# A nanobody against a Sporomusaceae CdiI domain protein

The starting design is a 117-residue nanobody whose three CDRs sit against a largely helical face of its target, a CdiI immunity protein domain-containing protein from Sporomusaceae. All structures and binding outcomes here are computed, not measured.

Target: MTPEWKELKNFLGGTFHQDITSPEEALEDYIESVDKDWIQTIMDITNSFLESNLTEEEKNKFIQTYAEIYFPAVGRKPVEWLEDVAIRFKKSLSDRDKGNKVIR

Starting nanobody: QVQLQESGGGLVEAGGSLRLSCLGSGLIDSILAMGWFRQAPGKEREFVASILTILGTTNYADSVKGRFTISRDNAKNTVYLQMSSLKPEDTAVYYCAGLRGPRYDVWGQGTQVTVSS

The two are predicted to dock like this:
Amino acid sequence: MTPEWKELKNFLGGTFHQDITSPEEALEDYIESVDKDWIQTIMDITNSFLESNLTEEEKNKFIQTYAEIYFPAVGRKPVEWLEDVAIRFKKSLSDRDKGNKVIR
Amino acid sequence: QVQLQESGGGLVEAGGSLRLSCLGSGLIDSILAMGWFRQAPGKEREFVASILTILGTTNYADSVKGRFTISRDNAKNTVYLQMSSLKPEDTAVYYCAGLRGPRYDVWGQGTQVTVSS
């Protein structure tokens, strides 16, 4: 597994686990808790995965393997849902001011 | 393990230039962005610049835009911060940092930059 897809796996499994209230709320909590550079990084990784040579079926299986989400109830194919996630990352980056301090 | 070592700090007159280097060693393939941060005495550490590994995207704090340039030499596992038009307010300890997850969690020891008026 490439380092990029390892990080996508970690994002999916770590963020969308069986104990979340909802995928939407989990995503918002994630965005608020991570560095701007990380949002850009995970968005770039997500888009690289979505644009890869994998078939739609292979992409869907990868997403369902690591995200604990029941996609029939979401009303979206896993790949379509992940495209929405990437869009949300892009919006978060355009909403934030540059030059925010990173405190650690 | 990943280790980062800064170098190139020193004393420089206002308006001058300085280039900082950050040498990475160890499991550096796990780093997805490199950043420069600085901390002046009595102040909180603040972001200066970053370069992302995947696309090479760069980001800068507003206070340094147009004066500082971050770059990377992958063959040498080194990230540079070219500082120009230096001001006394740029005086700080400069830290190199690595992003391996949601937050910068690998840090160098720091290098002192002092800009005299």

Numbering is sequential along each chain, not by an antibody scheme. In CDR1, Leu32 rests on target Trp38 and Thr41. In CDR2, Leu52, Ile54 and Leu55 follow the target helix from Asp37 to Ile45. In CDR3, Leu99 meets target Asp37 and Trp38, while Pro102 and Arg103 reach the target's Ser33 to Asp35 stretch. Binder Ser50, Asn59 and Tyr104 all hydrogen-bond to target Asp37. Each round makes its swaps on the baseline, the best design so far.

1. For L52Q/I54M, the model expects binding to rise. Binder Leu52 only lay against target Asp37 and Gln40. Gln52 keeps the Gln40 contact and hydrogen-bonds to the target's Asp37 backbone and Thr41, so an amide plausibly suits this polar patch. Binder residue 54 moves from target Ile45 to Asp44. The pose shifts, and binder Asn59 loses its bond to target Asp37, while binder Tyr104 leaves target Asp35. Neither swap can be credited alone, and both enter the baseline.

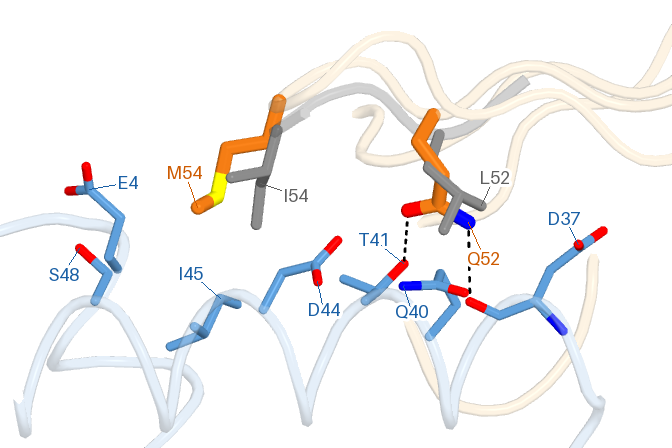
L52Q/I54M near target Asp37, Gln40, Thr41, Asp44 and Ile45, with old side chains gray, new ones orange and target residues blue. Only one of the repeated predictions is pictured each time, with dashes for its possible hydrogen bonds; the description keeps to bonds found in a majority of the models.

2. Taken together, L32Y/L55R/N59E appear to favor binding in the model. Binder Tyr32 keeps leucine's contacts with target Trp38 and Thr41, and its larger side chain also reaches Glu7. Binder Arg55 stays on target Asp44 and adds a salt bridge, while Glu59, like the asparagine before it, only grazes target Asp37. Binder Tyr104 regains target Asp35. Either the ring or the salt bridge could explain the gain, and all three swaps go forward.

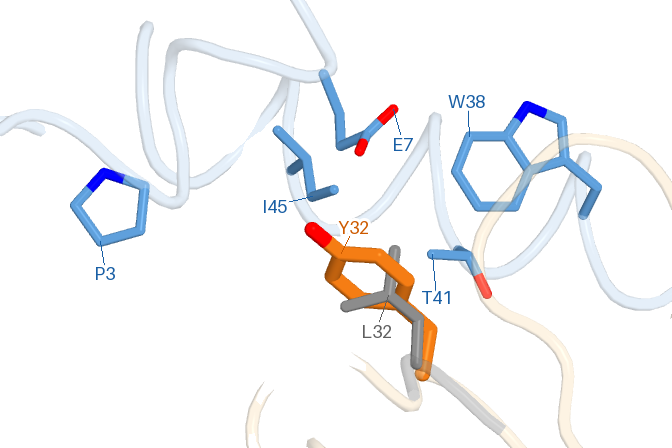
L32Y beside target Glu7, Trp38, Thr41 and Ile45.

3. Carrying G101S/Y104H, the binder is predicted to attach far less firmly. It has no reliable pose, so we can reason only from the old contacts. Binder Tyr104 lay against target Asp35 and Asp37 and hydrogen-bonded to the latter, a distance the shorter histidine may not span. Binder Gly101 only brushed target Trp38, but may allow a loop conformation that serine resists. The baseline stays.

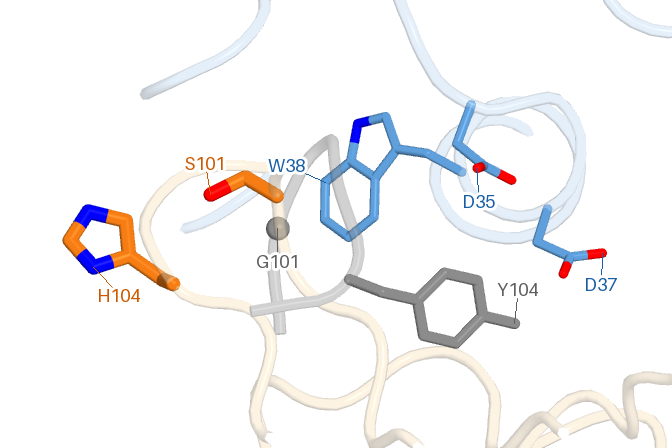
G101S/Y104H overlaid on the earlier pose, with target Asp35, Asp37 and Trp38.

4. Per the model, R100G/Y104T probably lowers affinity sharply. The variant cannot be placed with confidence and is dropped. Threonine has a hydroxyl, but likely holds it too close to the backbone to reach target Asp37 as binder Tyr104 did. Binder Arg100 hardly met target Glu7 and Trp38, though a glycine there could loosen CDR3.

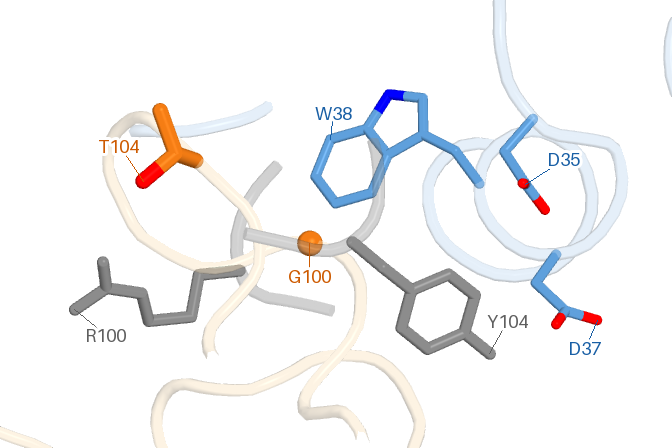
R100G/Y104T on the earlier pose, with target Asp35, Asp37 and Trp38.

5. With R55L/E59N, the binder is computed to bind more strongly than the baseline. Both swaps restore starting residues, and both are kept. Binder Leu55 still lies on target Asp44, without the salt bridge, and Asn59 skims target Lys36 and Asp37. The contacts do not explain the gain, although removing a negative charge near Asp37 may help. This design differs from that of round 1 only by Tyr32, which therefore earns the credit for round 2.

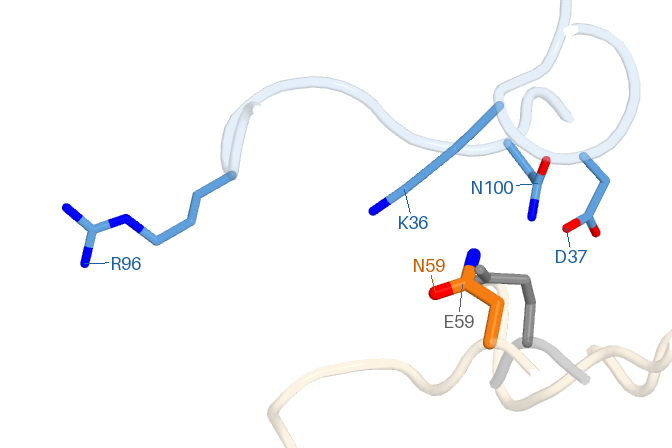
E59N near target Lys36, Asp37, Arg96 and Asn100.

6. The binder with L55S/R100L is a much weaker predicted hit than the baseline. No dependable pose emerges, and neither swap is kept. Serine may be too small to cover target Asp44 as both leucine and arginine did at binder position 55. Binder Arg100 had only a glancing contact with target Trp38, so any cost of replacing it is probably indirect.

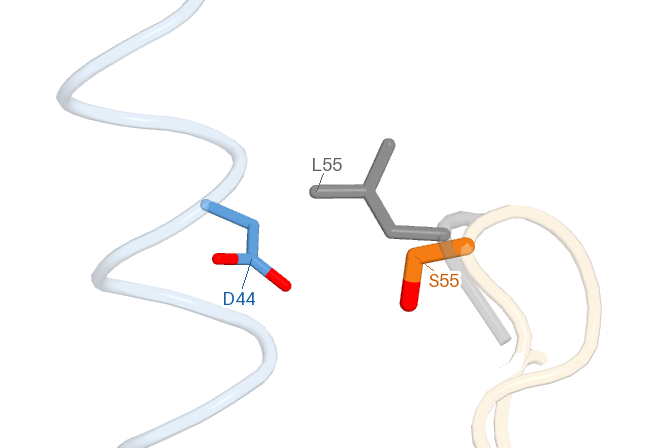
L55S on the earlier pose, beside target Asp44.

7. For Y32F/G101S, the model expects binding to fall steeply. In the baseline, binder Tyr32 lies against target Glu7, Trp38, Thr41 and Ile45 and hydrogen-bonds to Glu7. Phenylalanine lacks the hydroxyl for that bond. However, G101S was also part of the loss in round 3, and without a trustworthy pose we cannot single out the hydroxyl. The baseline stands.

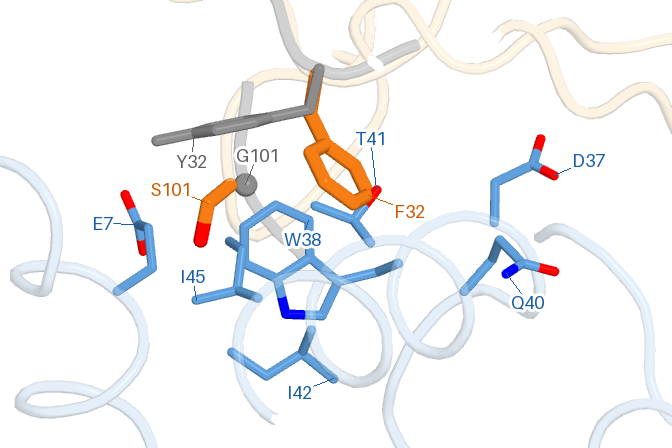
Y32F/G101S on the earlier pose, with target Glu7, Trp38, Thr41 and Ile45.

8. As a pair, Q52H/Y104M appear to disfavor modelled binding heavily. The complex is left uncertain and the pair is discarded. A rigid imidazole may not reproduce the bonds from binder Gln52 to the target's Asp37 backbone and Thr41. Methionine at binder position 104 offers neither a flat ring nor a donor for target Asp37.

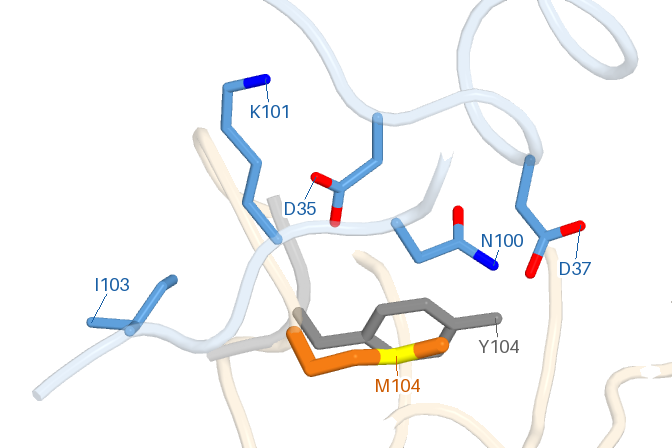
Y104M on the earlier pose, with target Asp35, Asp37 and Asn100.

9. Carrying Y32P/Q52L, the binder is expected to hold the target far less firmly. Binder Pro32 retains only target Trp38, giving up Glu7, Thr41 and Ile45. Binder Leu52 returns to target Asp37 and Gln40 without glutamine's hydrogen bonds. The pose shifts, so that binder Asn59 bonds to target Asp37 again but binder Thr57 leaves target Gln40. The loss likely reflects this thinner coverage of the helices, and the baseline is unchanged.

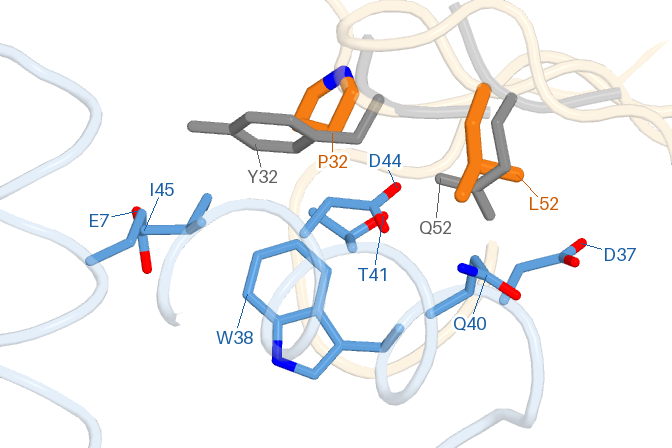
Y32P/Q52L with target Glu7, Asp37, Trp38, Gln40 and Thr41.

10. Per the model, G101A/Y104Q probably costs a great deal of affinity. There is no convincing pose, and the swaps are set aside. Glutamine can donate a hydrogen bond, but may be too flexible to stand in for binder Tyr104 against target Asp35 and Asp37. Even alanine's methyl at binder position 101 could strain the loop beside target Trp38.

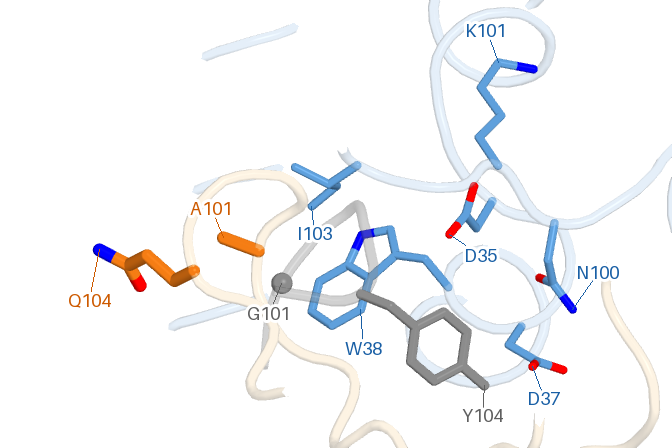
G101A/Y104Q on the earlier pose, with target Asp35, Asp37 and Trp38.

11. With R103S alone, the binder is computed to bind far more weakly than the baseline. Binder Arg103 hydrogen-bonded to the backbone of target Ser33, and serine is probably too short to do so. This single swap is enough to leave the pose unresolved, which marks the position as important. It is not kept.

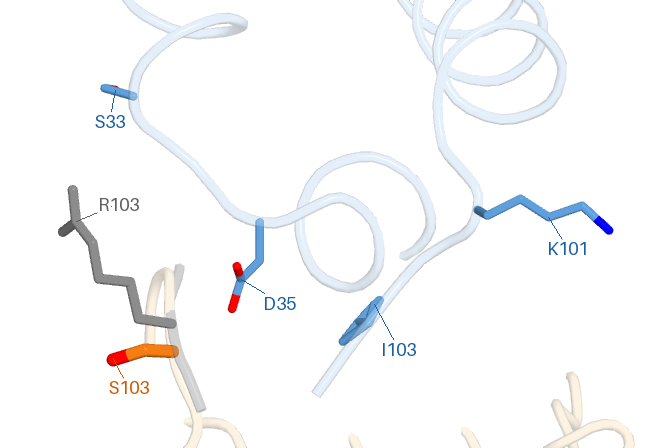
R103S near target Ser33, Asp35, Lys101 and Ile103.

12. The binder with L99T/R100K comes out as a far weaker predicted hit. It finds no secure placement, so the baseline holds. Binder Leu99 sat against target Asp37 and Trp38, and a smaller, more polar threonine would likely cover the indole poorly. Lysine preserves the charge of binder Arg100, which makes position 99 the likelier culprit, though that is unproven.

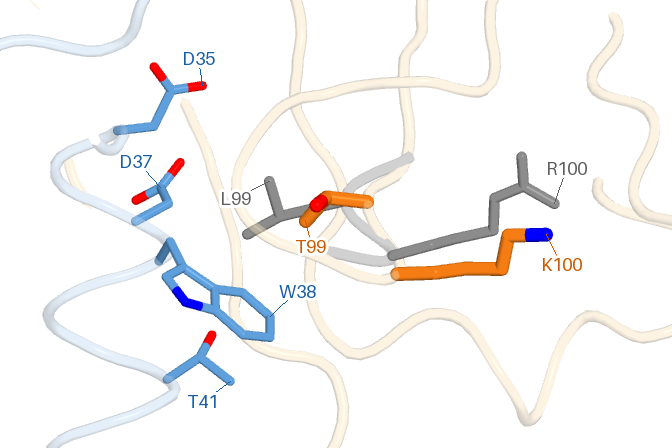
L99T/R100K on the earlier pose, with target Asp37, Trp38 and Thr41.

13. For R103H, the model expects binding to rise. Binder His103 keeps the bond to the target's Ser33 backbone, adds one to Asp35, and nestles against target Val34, Asp35 and Ile103. Binder Asn59 also recovers its bond to target Asp37. Set beside round 11, this suggests that the site needs a donor with enough reach, and that a compact ring fills it better than arginine's long chain. His103 joins the baseline.

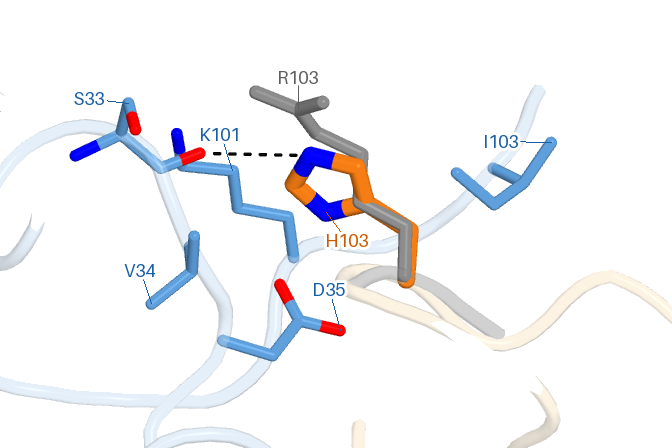
R103H among target Ser33, Val34, Asp35 and Ile103.

14. Taken together, G101P/Y104F appear to weaken predicted binding greatly. In this baseline, binder Tyr104 lies against target Asp37 and Asn100 and still hydrogen-bonds to Asp37. Phenylalanine keeps the ring but cannot make that bond, while proline restricts the backbone that binder Gly101 left free. Either could explain why no clear pose forms, and neither is kept.

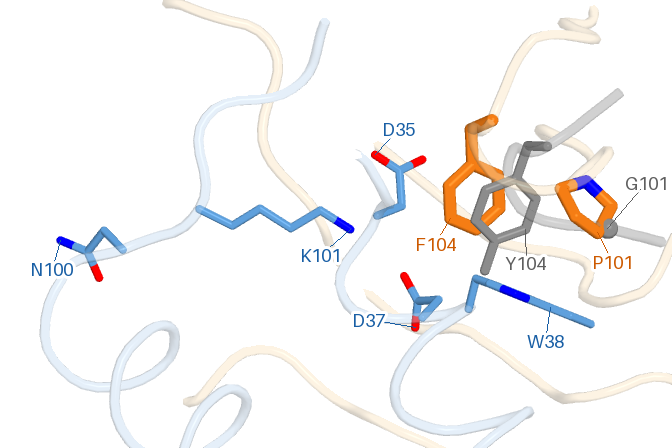
G101P/Y104F with target Asp35, Asp37, Trp38 and Asn100.

15. Carrying T57I/P102L, the binder is predicted to attach much less firmly. Binder Pro102 fitted against target Val34 and Trp38 and made a main-chain hydrogen bond with the Asp35 backbone. Its ring may preset that geometry in a way leucine cannot. Binder Ile57 also removes a hydroxyl next to the polar target Gln40. The pose is unreliable, and the baseline stays.

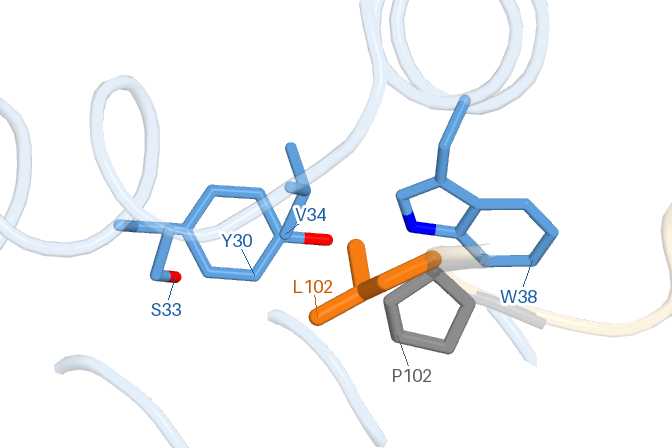
P102L on the earlier pose, with target Tyr30, Ser33, Val34 and Trp38.

16. Per the model, L99E/G101H probably lowers affinity severely. No credible complex results, and the swaps are dropped. Glutamate would put a carboxylate where binder Leu99 met target Asp37 and Trp38, likely repelling the aspartate and uncovering the indole. Histidine adds bulk where binder Gly101 passed close to that same tryptophan.

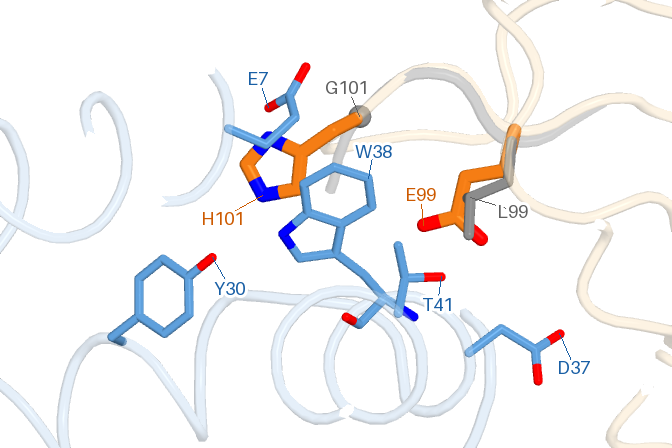
L99E/G101H on the earlier pose, with target Glu7, Asp37 and Trp38.

17. With S50A/P102Y/Y104W, the binder is computed to bind far more weakly than the baseline. The swaps remove the hydroxyls of binder Ser50 and Tyr104, both hydrogen-bond partners of target Asp37. They also put a large ring where binder Pro102 fitted against target Val34 and Trp38. Lost bonds and crowding are both plausible causes, but there is no settled pose to separate them. None is carried forward.

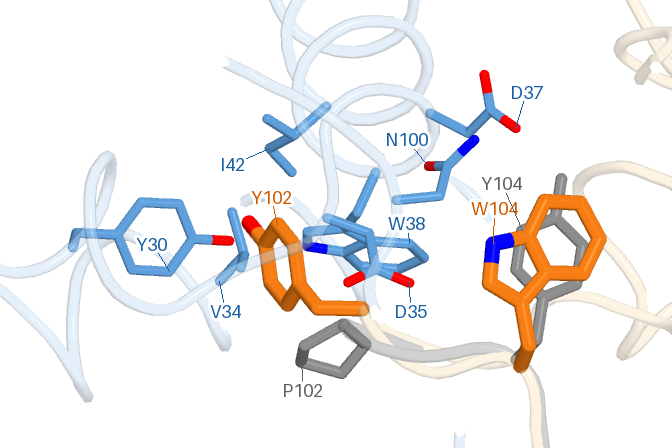
P102Y/Y104W on the earlier pose, with target Val34, Asp35, Asp37 and Trp38.

The best design is that of round 13, carrying L32Y/L52Q/I54M/R103H. It is predicted to bind far better than the start, with a confidently modelled interface. The framework takes part too, with binder Phe37 and Arg45 against target Val102, and binder Phe47 against target Asn100.

Final nanobody: QVQLQESGGGLVEAGGSLRLSCLGSGLIDSIYAMGWFRQAPGKEREFVASIQTMLGTTNYADSVKGRFTISRDNAKNTVYLQMSSLKPEDTAVYYCAGLRGPHYDVWGQGTQVTVSS

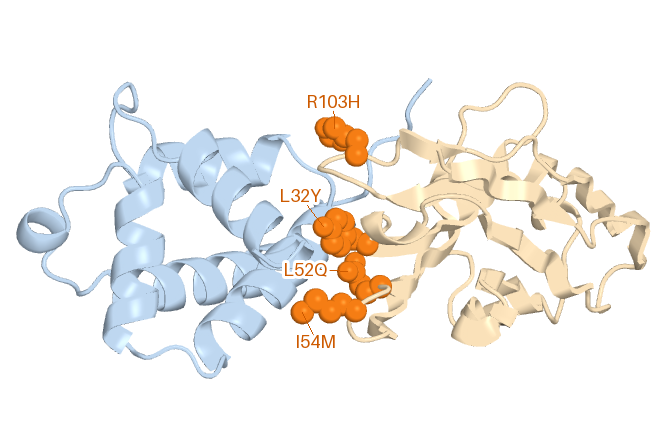
The final complex, with the target pale blue, the binder pale orange and side chains that differ from the start as orange spheres.

The predictions favor a binder that surrounds target Asp37 with neutral hydrogen-bond donors and covers target Trp38 with nonpolar surface. Binder Ser50, Asn59 and Tyr104 supply the donors, and Tyr32, Leu99 and Pro102 the cover. The clearest individual gains are binder Tyr32, which extends to target Glu7, and His103, which both bonds and packs along target Ser33 to Asp35. In CDR2, the predictions favor an amide at 52 for the target helix, together with nonpolar side chains at 54 and 55. A salt bridge to target Asp44 appears dispensable.

They argue against a short side chain at binder position 103 and, less directly, against acidic residues at 59 or 99, near target Asp37. Every variant that replaces binder Leu99, Arg100, Gly101, Pro102 or Tyr104 is predicted to bind far worse. None of these positions is changed alone, so their separate roles remain inferred, but the predictions favor leaving all five as they are.